Side-chain swaps in a minibinder against a bacterial DUF1016 protein

A tryptophan sits among tyrosines and phenylalanines on a mostly helical face of the target, a bacterial DUF1016 N-terminal domain-containing protein. Arginines and a short glycine-containing loop complete the site, which was addressed with a 74-residue minibinder. All structures and effects described here are predictions from a structural model, plausible but untested by experiment.

Target sequence: MKPLSRNLKATSSLDFVREIKQIINTGRNSAYSAVNSAMIATYWNIGRKIIEEEQQGKERAEYGKELIKMLAQELTHEFGNGFSERYLRAFRKFYLVMPNFEIWKSRFPNLTWTHVFRTLRVGDETAIRWYLENASRETWSVRTLSRNISTQYYERHFQQPEVSKNNDISQRRPDKKEILKSPLIAEFLGFKPDESYSERDLE

Starting binder sequence: MLTKKEVAEKIEEWKKLPEEEAMDEVSVIAMSWSFNGEAATEESKEIIKEMSKALGDNGESPLAKELIKEIEES

Modelled complex:
């Protein structure tokens, strides 16, 4: 009787099973990533179409409000609850904040729809873009992103009180001015700061 | 579709989050099911309602009420 031999066989079988589980999980993660990419692209395009339709109806100031309501009813009837008015407004806002999706998608492939959805309730469009860009660049989890939003990380690092500027901060703040006033980042993300957000027909 | 075991596991995981974060996760599940063509079954609606109740103050929080209303209207 050799219990040691039996234990070695059980250990080898566990290693094999572990390897198979890893293969399955890798495949699941790839599928999850593909679904998230498709959701982000689809919701961005829905937002684009809403904005384009609203712009064509500029002469009718009420048109935009009734458009989202009608669209939510039609899409909810056909596709279910994922298209209520609050989601459609989120898709619309996503397009307004990130109008150049092709560049955004190729540069920030590690974001999920949850990352995007979480940031859209931030009131300042510049802050939204900053949080999304840094979440992608630094590979923040949704939890890390949420904490940084809730503690106002962007606002604390770029909206410093005057009293702290006297501590040689100027020598270490080229990134702050570069980030806050960088037209290259805005152009790279496709943001047009004066057009889409303040259209008088979108109220 | 999530199994009953998977639903329980996600509820236990997401109870550790602030409510807004947990309810965003539930909302995104509902959106993902609708996107994949799995929404609109009574089973899927009951799962979303169960999660909303467990994670949104037994269904009484404003976020949970809103999501449950959306589910019942779809």
């Amino acid at each position: 009787m050799k219990p040691l031999s039996r234990n070695l066989k059980a250990t080898s079988s566990l290693d094999f099973v572990r390897e198979i589980k890893q293969i399955i999980n890798t495949g699941r993660n790839s599928a999850y990533s593909a679904v998230n990419s498709a959701m982000i692209a689809t919701y961005w395009n829905i937002g684009r179409k809403i904005i384009e339709e609203e712009q064509q109806g500029k002469e009718r100031a009420e048109y935009g409000k009734e458009l989202i309501k009608m669209l939510a009813q039609e899409l909810t009837h056909e596709f279910g609850n994922g298209f209520s008015e609050r989601y459609l407004r989120a898709f619309r806002k996503f397009y307004l904040v990130m109008p150049n999706f092709e560049i955004w998608k190729s540069r920030f492939p590690n974001l999920t729809w949850t990352h995007v959805f979480r940031t859209l309730r931030v009131g300042d469009e510049t802050a939204i873009r900053w949080y999304l860009e840094n979440a992608s660049r630094e590979t923040w989890s949704v939890r890390t992103l949420s904490r940084n939003i809730s503690t106002q990380y962007y606002e604390r690092h770029f909206q410093q009180p005057e009293v702290s500027k006297n501590n040689d901060i100027s020598q270490r703040r080229p990134d702050k001015k570069e980030i806050l006033k960088s037209p290259l980042i805005a152009e790279f993300l496709g943001f047009k700061p004066d057009e889409s957000y303040s259209e008088r027909d979108l109220e | 579709m999530l199994t009953k075991k998977e639903v329980a596991e996600k509820i236990e995981e997401w109870k550790k989050l602030p409510e807004e974060e947990a309810m965003d996760e539930v909302s995104v599940i509902a959106m993902s099911w609708s996107f994949n063509g799995e929404a609109a079954t009574e089973e899927s609606k009951e799962i979303i309602k169960e999660m909303s109740k467990a994670l949104g103050d037994n269904g009484e929080s404003p976020l949970a009420k809103e999501l449950i209303k959306e589910i019942e209207e779809s």

At the start, the binder's second helix laid Val28, Met31 and Phe35 along the target surface formed by Trp113, Tyr87, Tyr43 and Met39. Acidic residues earlier in that helix met target Arg118 and Arg121, while the binder's fourth helix reached target Arg86 and the loop around Asn81.

Round 1 made the swap Ala30Leu in the binder's second helix, and the variant outperformed the starting design in silico. Alanine had only grazed target Asn81, whereas the longer leucine rested against it. Nearby, binder Ser34 gained contact with target Phe83 and the backbone of binder Met31 hydrogen-bonded to target Tyr43, while the binder's tail traded some packing for a hydrogen bond. Better filling of the space beside the target loop probably accounted for the gain, and the variant became the running best.

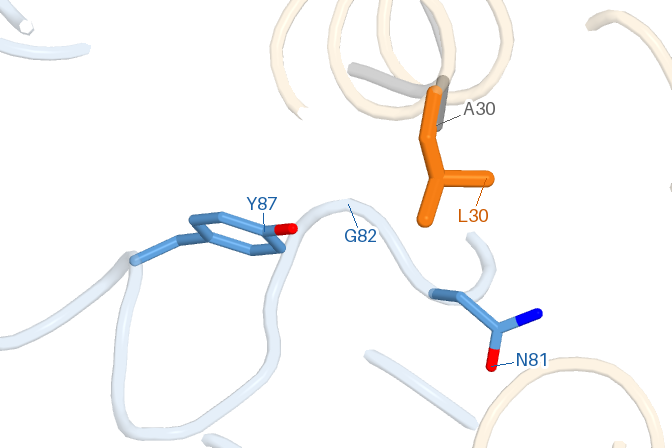
Ala30Leu is shown with target Asn81, Gly82 and Tyr87, with the old side chain in gray, the new one in orange and the target's residues in blue. The close-ups each come from a single predicted structure, whose polar contacts are dashed; the text goes by what most predictions agree on, which may be fewer bonds.

Round 2 tried Ile71Val in the fourth helix, which left predicted affinity about the same. The shorter valine largely withdrew from target Asn81, and binder Glu70 picked up a hydrogen bond to target Tyr87. Either the isoleucine contact was worth little or the changes offset each other. Isoleucine stayed.

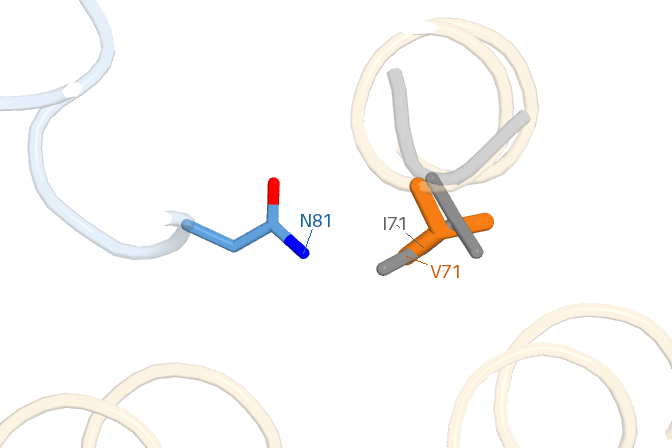
Ile71Val is shown beside target Asn81.

In round 3, Glu20Lys in the second helix came out level with the running best in the prediction. The glutamate had formed a salt bridge with target Arg121, which the lysine scarcely reached. Since even a charge reversal had no clear cost, this bridge appeared dispensable. The swap was not kept.

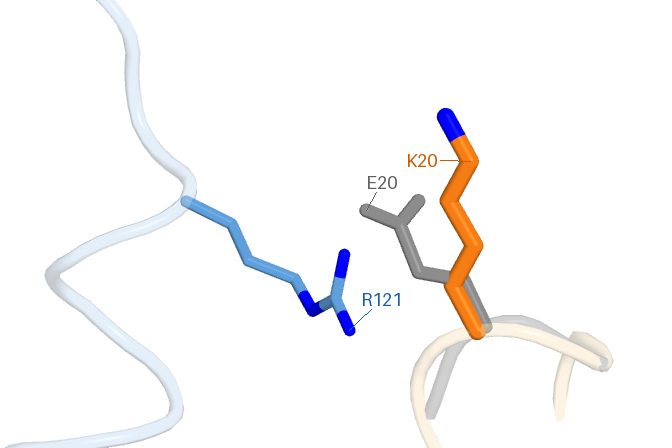
Glu20Lys is shown with target Arg121, the old binder laid onto the new pose.

Round 4 introduced Ser34Asp, late in the second helix, and the variant was predicted to bind far more weakly. The serine had hydrogen-bonded to the backbone of target Asn81 and Gly82 and lain against Phe83. With aspartate, the binder could not be placed reliably. A small hydroxyl can donate a hydrogen bond in a tight space, whereas a carboxylate cannot and is costly to remove from water, which may explain the loss. Serine was retained.

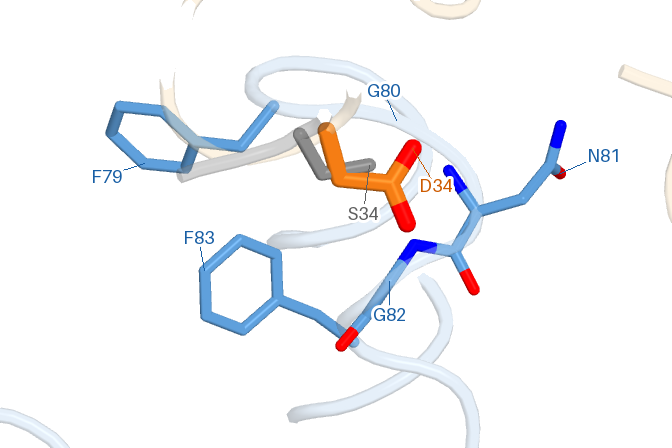
Ser34Asp is shown with target Phe79, Gly80, Asn81, Gly82 and Phe83, the variant laid onto the earlier design's pose.

Round 5 tested Glu21Asp, early in the second helix, with no clear change in computed affinity. The aspartate kept the salt bridge and backbone hydrogen bond to target Arg118, gave up contact with Ser146 and added a bridge to Arg121. Those flexible arginines seemed able to accommodate either length of acid. The running best was unchanged.

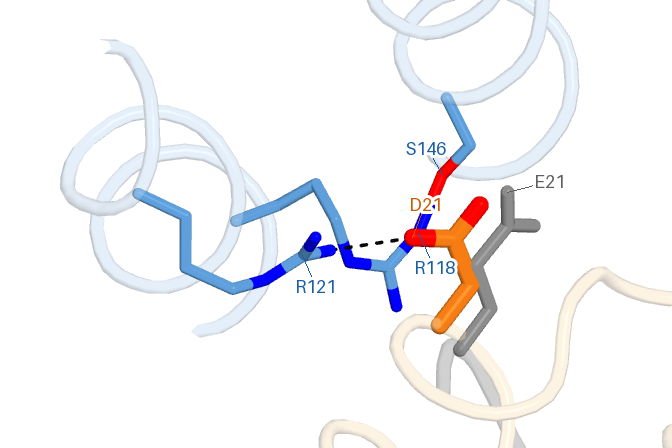
Glu21Asp is shown with target Arg118, Arg121 and Ser146.

Round 6 made the swap Asp24Tyr, a turn further along the helix, and it underperformed by a large margin in silico. The aspartate had bridged to target Arg118 and Arg121 while touching Phe117. Tyrosine preserved only the Phe117 contact, and binder Glu21 lost its backbone hydrogen bond to target Arg118. Negative charge probably mattered much more here than at binder position 20, although the ring's bulk may also have hurt. The swap was discarded.

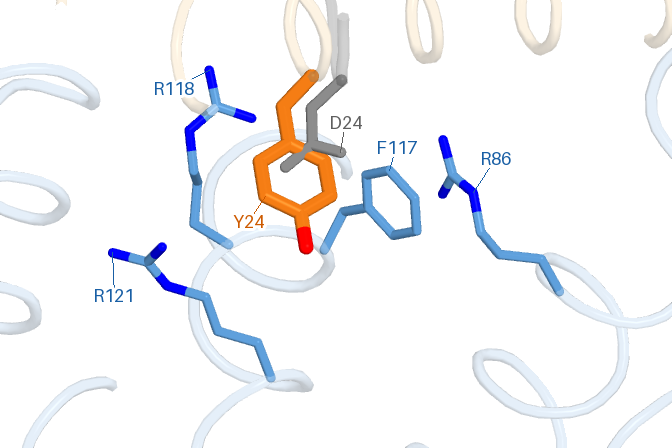
Asp24Tyr is shown with target Arg86, Phe117, Arg118 and Arg121.

In round 7, Phe35Tyr at the far end of the second helix was expected to reduce affinity. Phenylalanine had nestled among target Ala38, Met39, Thr42 and Tyr43. Tyrosine held most of these contacts and hydrogen-bonded to Thr42, but lost Tyr43. The new bond apparently did not repay the cost of fitting a hydroxyl into a largely nonpolar pocket, and phenylalanine remained.

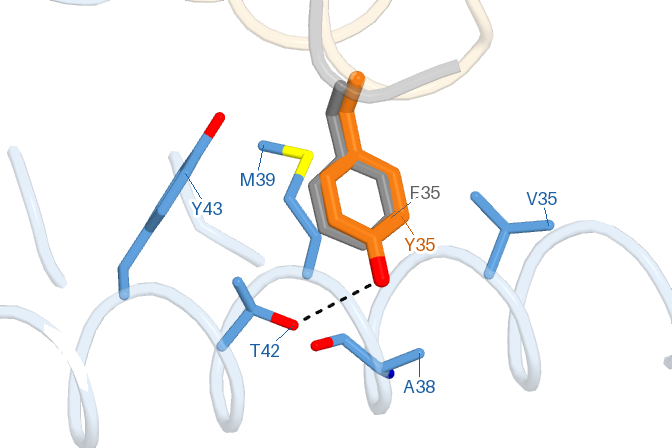
Phe35Tyr is shown with target Val35, Ala38, Met39, Thr42 and Tyr43.

Round 8 placed Ala40His in the loop after the second helix, and it came out ahead in the prediction. Neither residue made a lasting contact with the target. Elsewhere, binder Glu20 eased away from target Arg121 and binder Ser34 lost its hydrogen bond to target Asn81, so the contacts did not explain the gain. His40 joined Leu30 in the running best.

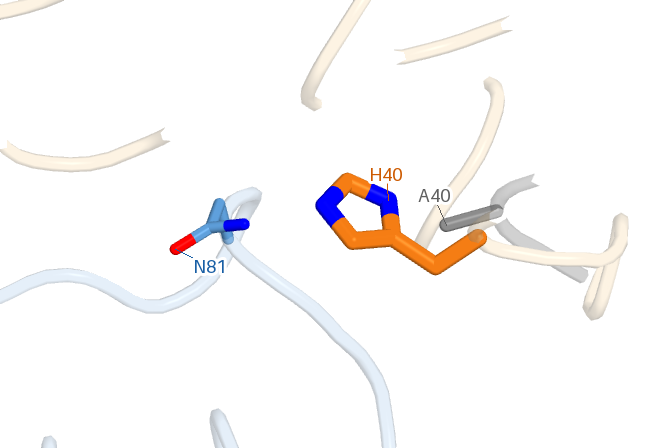
Ala40His is shown with target Asn81.

Round 9 applied Ser34Asp to this new running best, and the variant fell far behind in the prediction. Here the serine had bonded to the backbone of target Phe79 and Gly82. The aspartate instead met target Asn81 and hydrogen-bonded to Tyr87, and the binder shifted, with its Glu21 losing hold of target Arg118. As in round 4, the target loop seemed unable to accept a carboxylate in place of the hydroxyl. The swap was dropped.

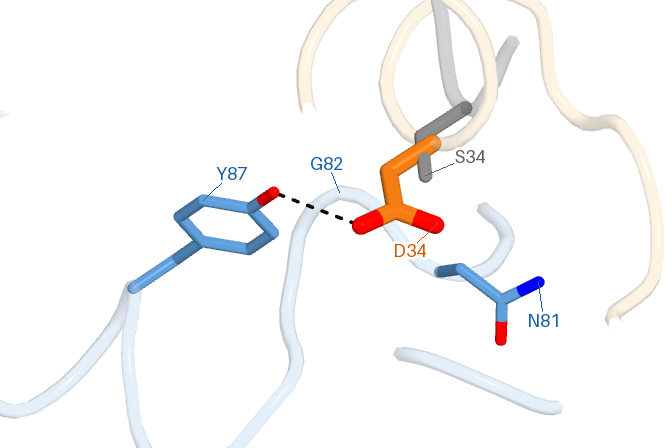
Ser34Asp is shown with target Asn81, Gly82 and Tyr87, the old binder laid onto the new pose.

Round 10 tried Met31Gln, on the second helix at the center of the interface, and predicted binding was essentially unchanged. Methionine had lain against target Tyr87, Phe91 and Trp113. Glutamine kept Tyr87, touched Gly82 and hydrogen-bonded to Trp113, but no longer reached Phe91. Similar in length and flexibility, it plausibly made up for lost nonpolar contact with that bond. Methionine stayed in the running best.

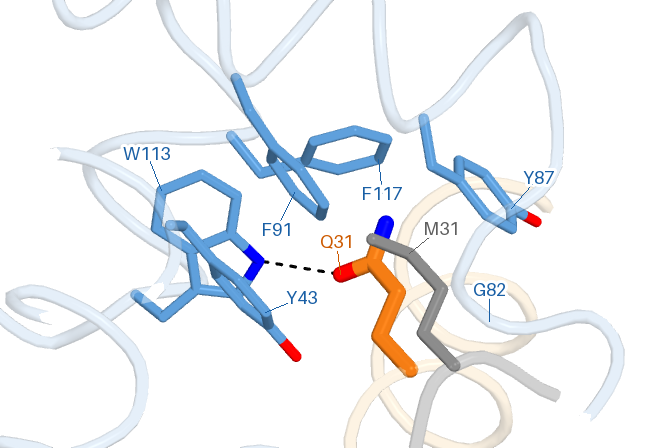
Met31Gln is shown with target Tyr43, Gly82, Tyr87, Phe91, Trp113 and Phe117.

Round 11 tested Met31Tyr at the same position, a swap expected to reduce affinity sharply. Methionine had fitted among the target's aromatic rings, but the tyrosine variant found no dependable binding arrangement. Taken with the glutamine result, this suggested room for a slender, flexible chain and too little for a rigid ring. It was not carried forward.

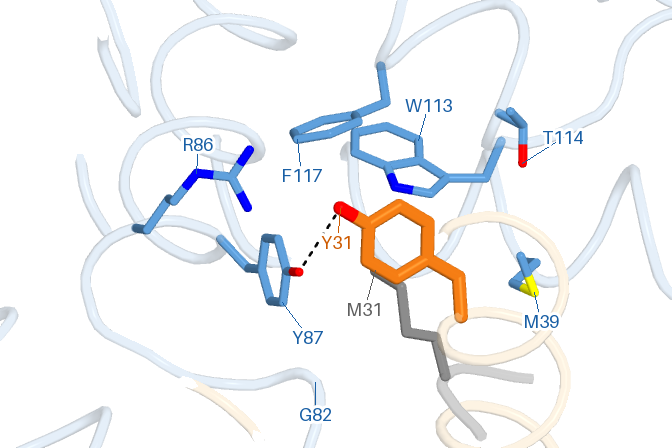
Met31Tyr is shown with target Met39, Gly82, Arg86, Tyr87, Trp113, Thr114 and Phe117.

In round 12, the swap was Trp33Phe in the second helix, and the variant was predicted to bind more tightly. Neither ring engaged the target consistently. Elsewhere, binder Glu6 gained a salt bridge to target Arg28, binder Leu30 reached target Tyr87, and binder His40 bonded to the backbone of target Glu78, while the binder's tail lost contacts with target Asn81. The smaller ring may have let the binder settle differently, though any such effect was indirect. Phe33 entered the running best.

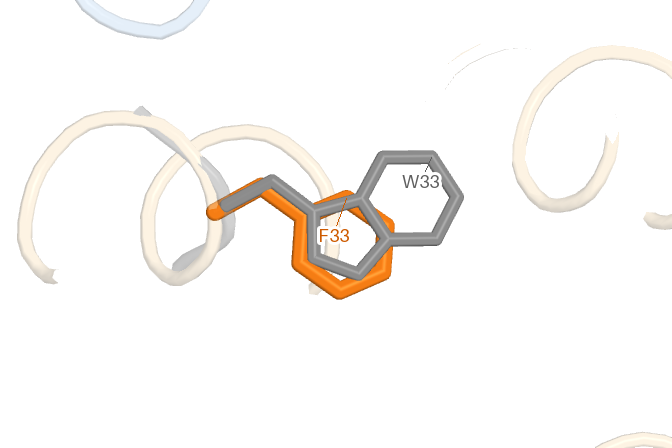
Trp33Phe is shown with no target residue close enough to be drawn.

Round 13 introduced Ala39Asn in the loop after the second helix, and it underperformed the running best in silico. Both side chains only brushed target Phe79 and Gly80. However, neighboring binder His40 lost its bond to target Glu78, and binder Met31 and Ser34 lost packing against target Gly82, although the serine gained a bond to Asn81. The asparagine may have disturbed the shape of the binder's loop. Alanine was kept.

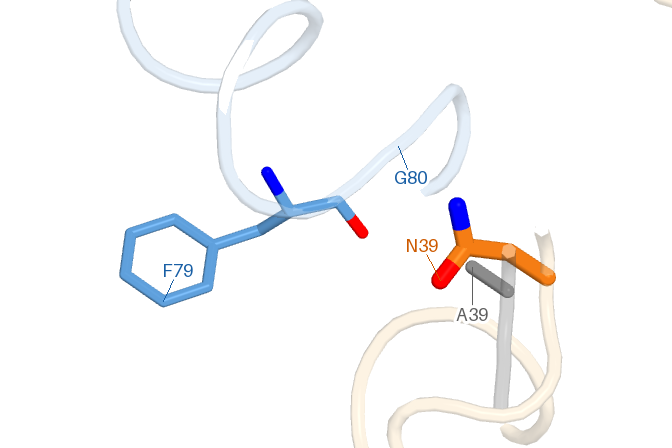
Ala39Asn is shown with target Phe79 and Gly80.

Round 14 made the swap Phe35Asn, and much weaker binding was predicted. The ring had by then been touching target Val35 as well as Ala38, Met39, Thr42 and Tyr43, and without it the binder's placement became uncertain. A small polar amide presumably left this pocket unfilled. Together with the tyrosine result, this pointed to a preference for a large, wholly nonpolar side chain, and phenylalanine stayed.

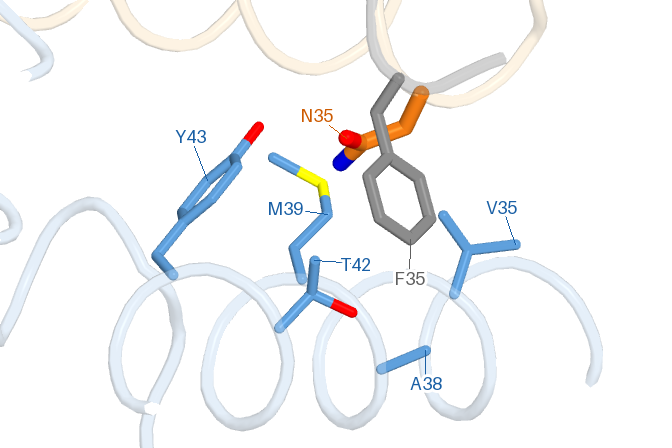
Phe35Asn is shown with target Val35, Ala38, Met39, Thr42 and Tyr43, the variant laid onto the earlier design's pose.

Round 15 tried Glu21Leu, which roughly matched the running best in silico. Leucine still leaned on target Arg118 and bonded to it through the backbone, but the salt bridge and the contact with target Ser146 disappeared, as did the bridge from binder Glu6 to target Arg28. With glutamate, aspartate and leucine all comparable, binder position 21 did not seem to need a charge. The swap was not adopted.

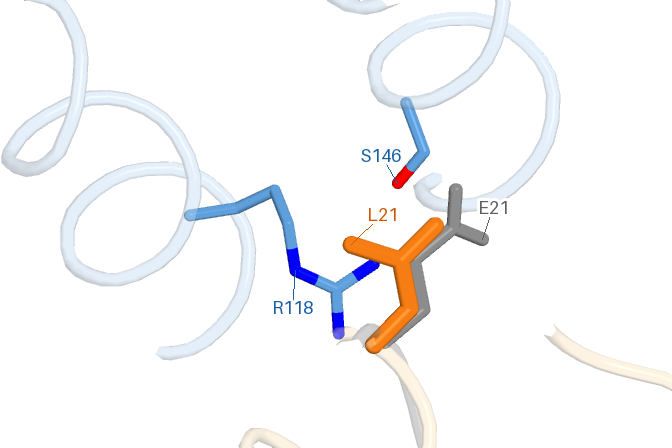
Glu21Leu is shown with target Arg118 and Ser146.

In round 16, Glu6Asn in the first helix came out behind in the prediction. The glutamate's salt bridge to target Arg28 vanished, the asparagine found no stable partner, and binder Leu63 lost contact with target Arg86. Removing the charge was a likely cause, although the same bridge had disappeared without penalty in round 15, so it may not have been the whole explanation. Glutamate was retained.

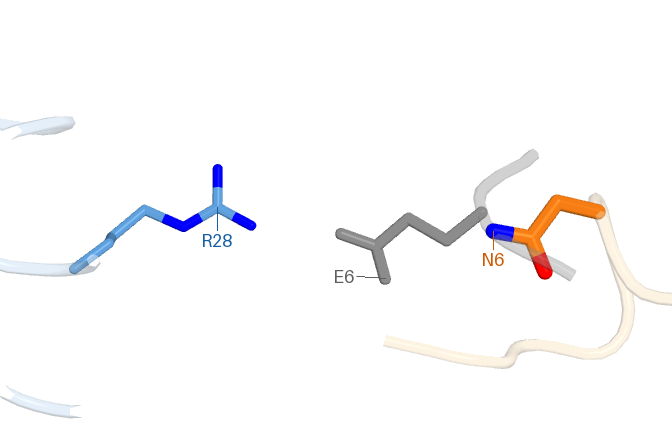
Glu6Asn is shown with target Arg28.

Round 17 tested Ser32Ala in the second helix, and expected affinity hardly moved. Both residues sat against target Met39, suggesting that the hydroxyl contributed little. The running best kept its serine.

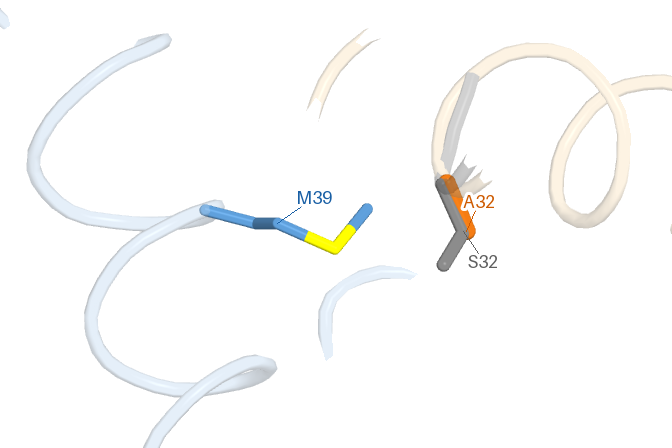
Ser32Ala is shown with target Met39.

The best design overall was Ala30Leu/Trp33Phe/Ala40His. It came out far ahead of the starting binder in the prediction, and its interface was modelled with confidence.

Final binder sequence: MLTKKEVAEKIEEWKKLPEEEAMDEVSVILMSFSFNGEAHTEESKEIIKEMSKALGDNGESPLAKELIKEIEES

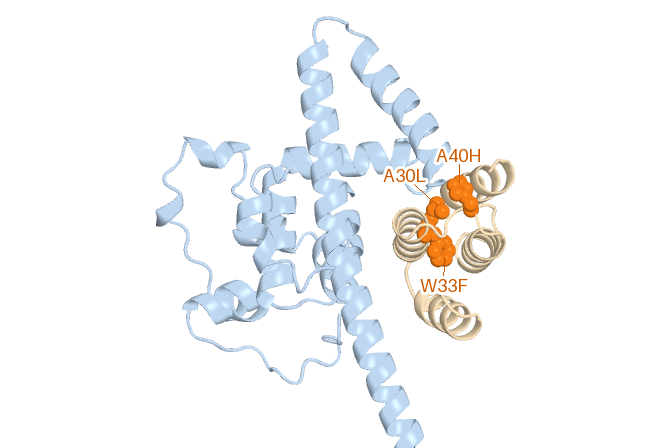
The whole final complex is shown with the target in pale blue, the binder in pale orange and the side chains that differ from the start as orange spheres.

Against this target, the predictions favored an interface carried by the binder's second helix. Its main elements were a nonpolar ring at position 35 against target Met39 and Tyr43, a small hydroxyl at 34 for the target loop's backbone, a slender, flexible chain at 31 beside target Trp113, and an acid at 24 for target Arg118 and Arg121. Leucine at binder position 30, against target Asn81 and Tyr87, and glutamate at 6, near target Arg28, were also preferred. So were binder Phe33, Ala39 and His40, for reasons that direct contacts did not settle.

The predictions argued most strongly against aspartate at binder position 34, tyrosine at 24 or 31 and asparagine at 35, and also against tyrosine at 35 and asparagine at 6 or 39. Binder positions 20, 21, 32 and 71 tolerated the swaps tried, and looked the safest places to vary without losing predicted affinity.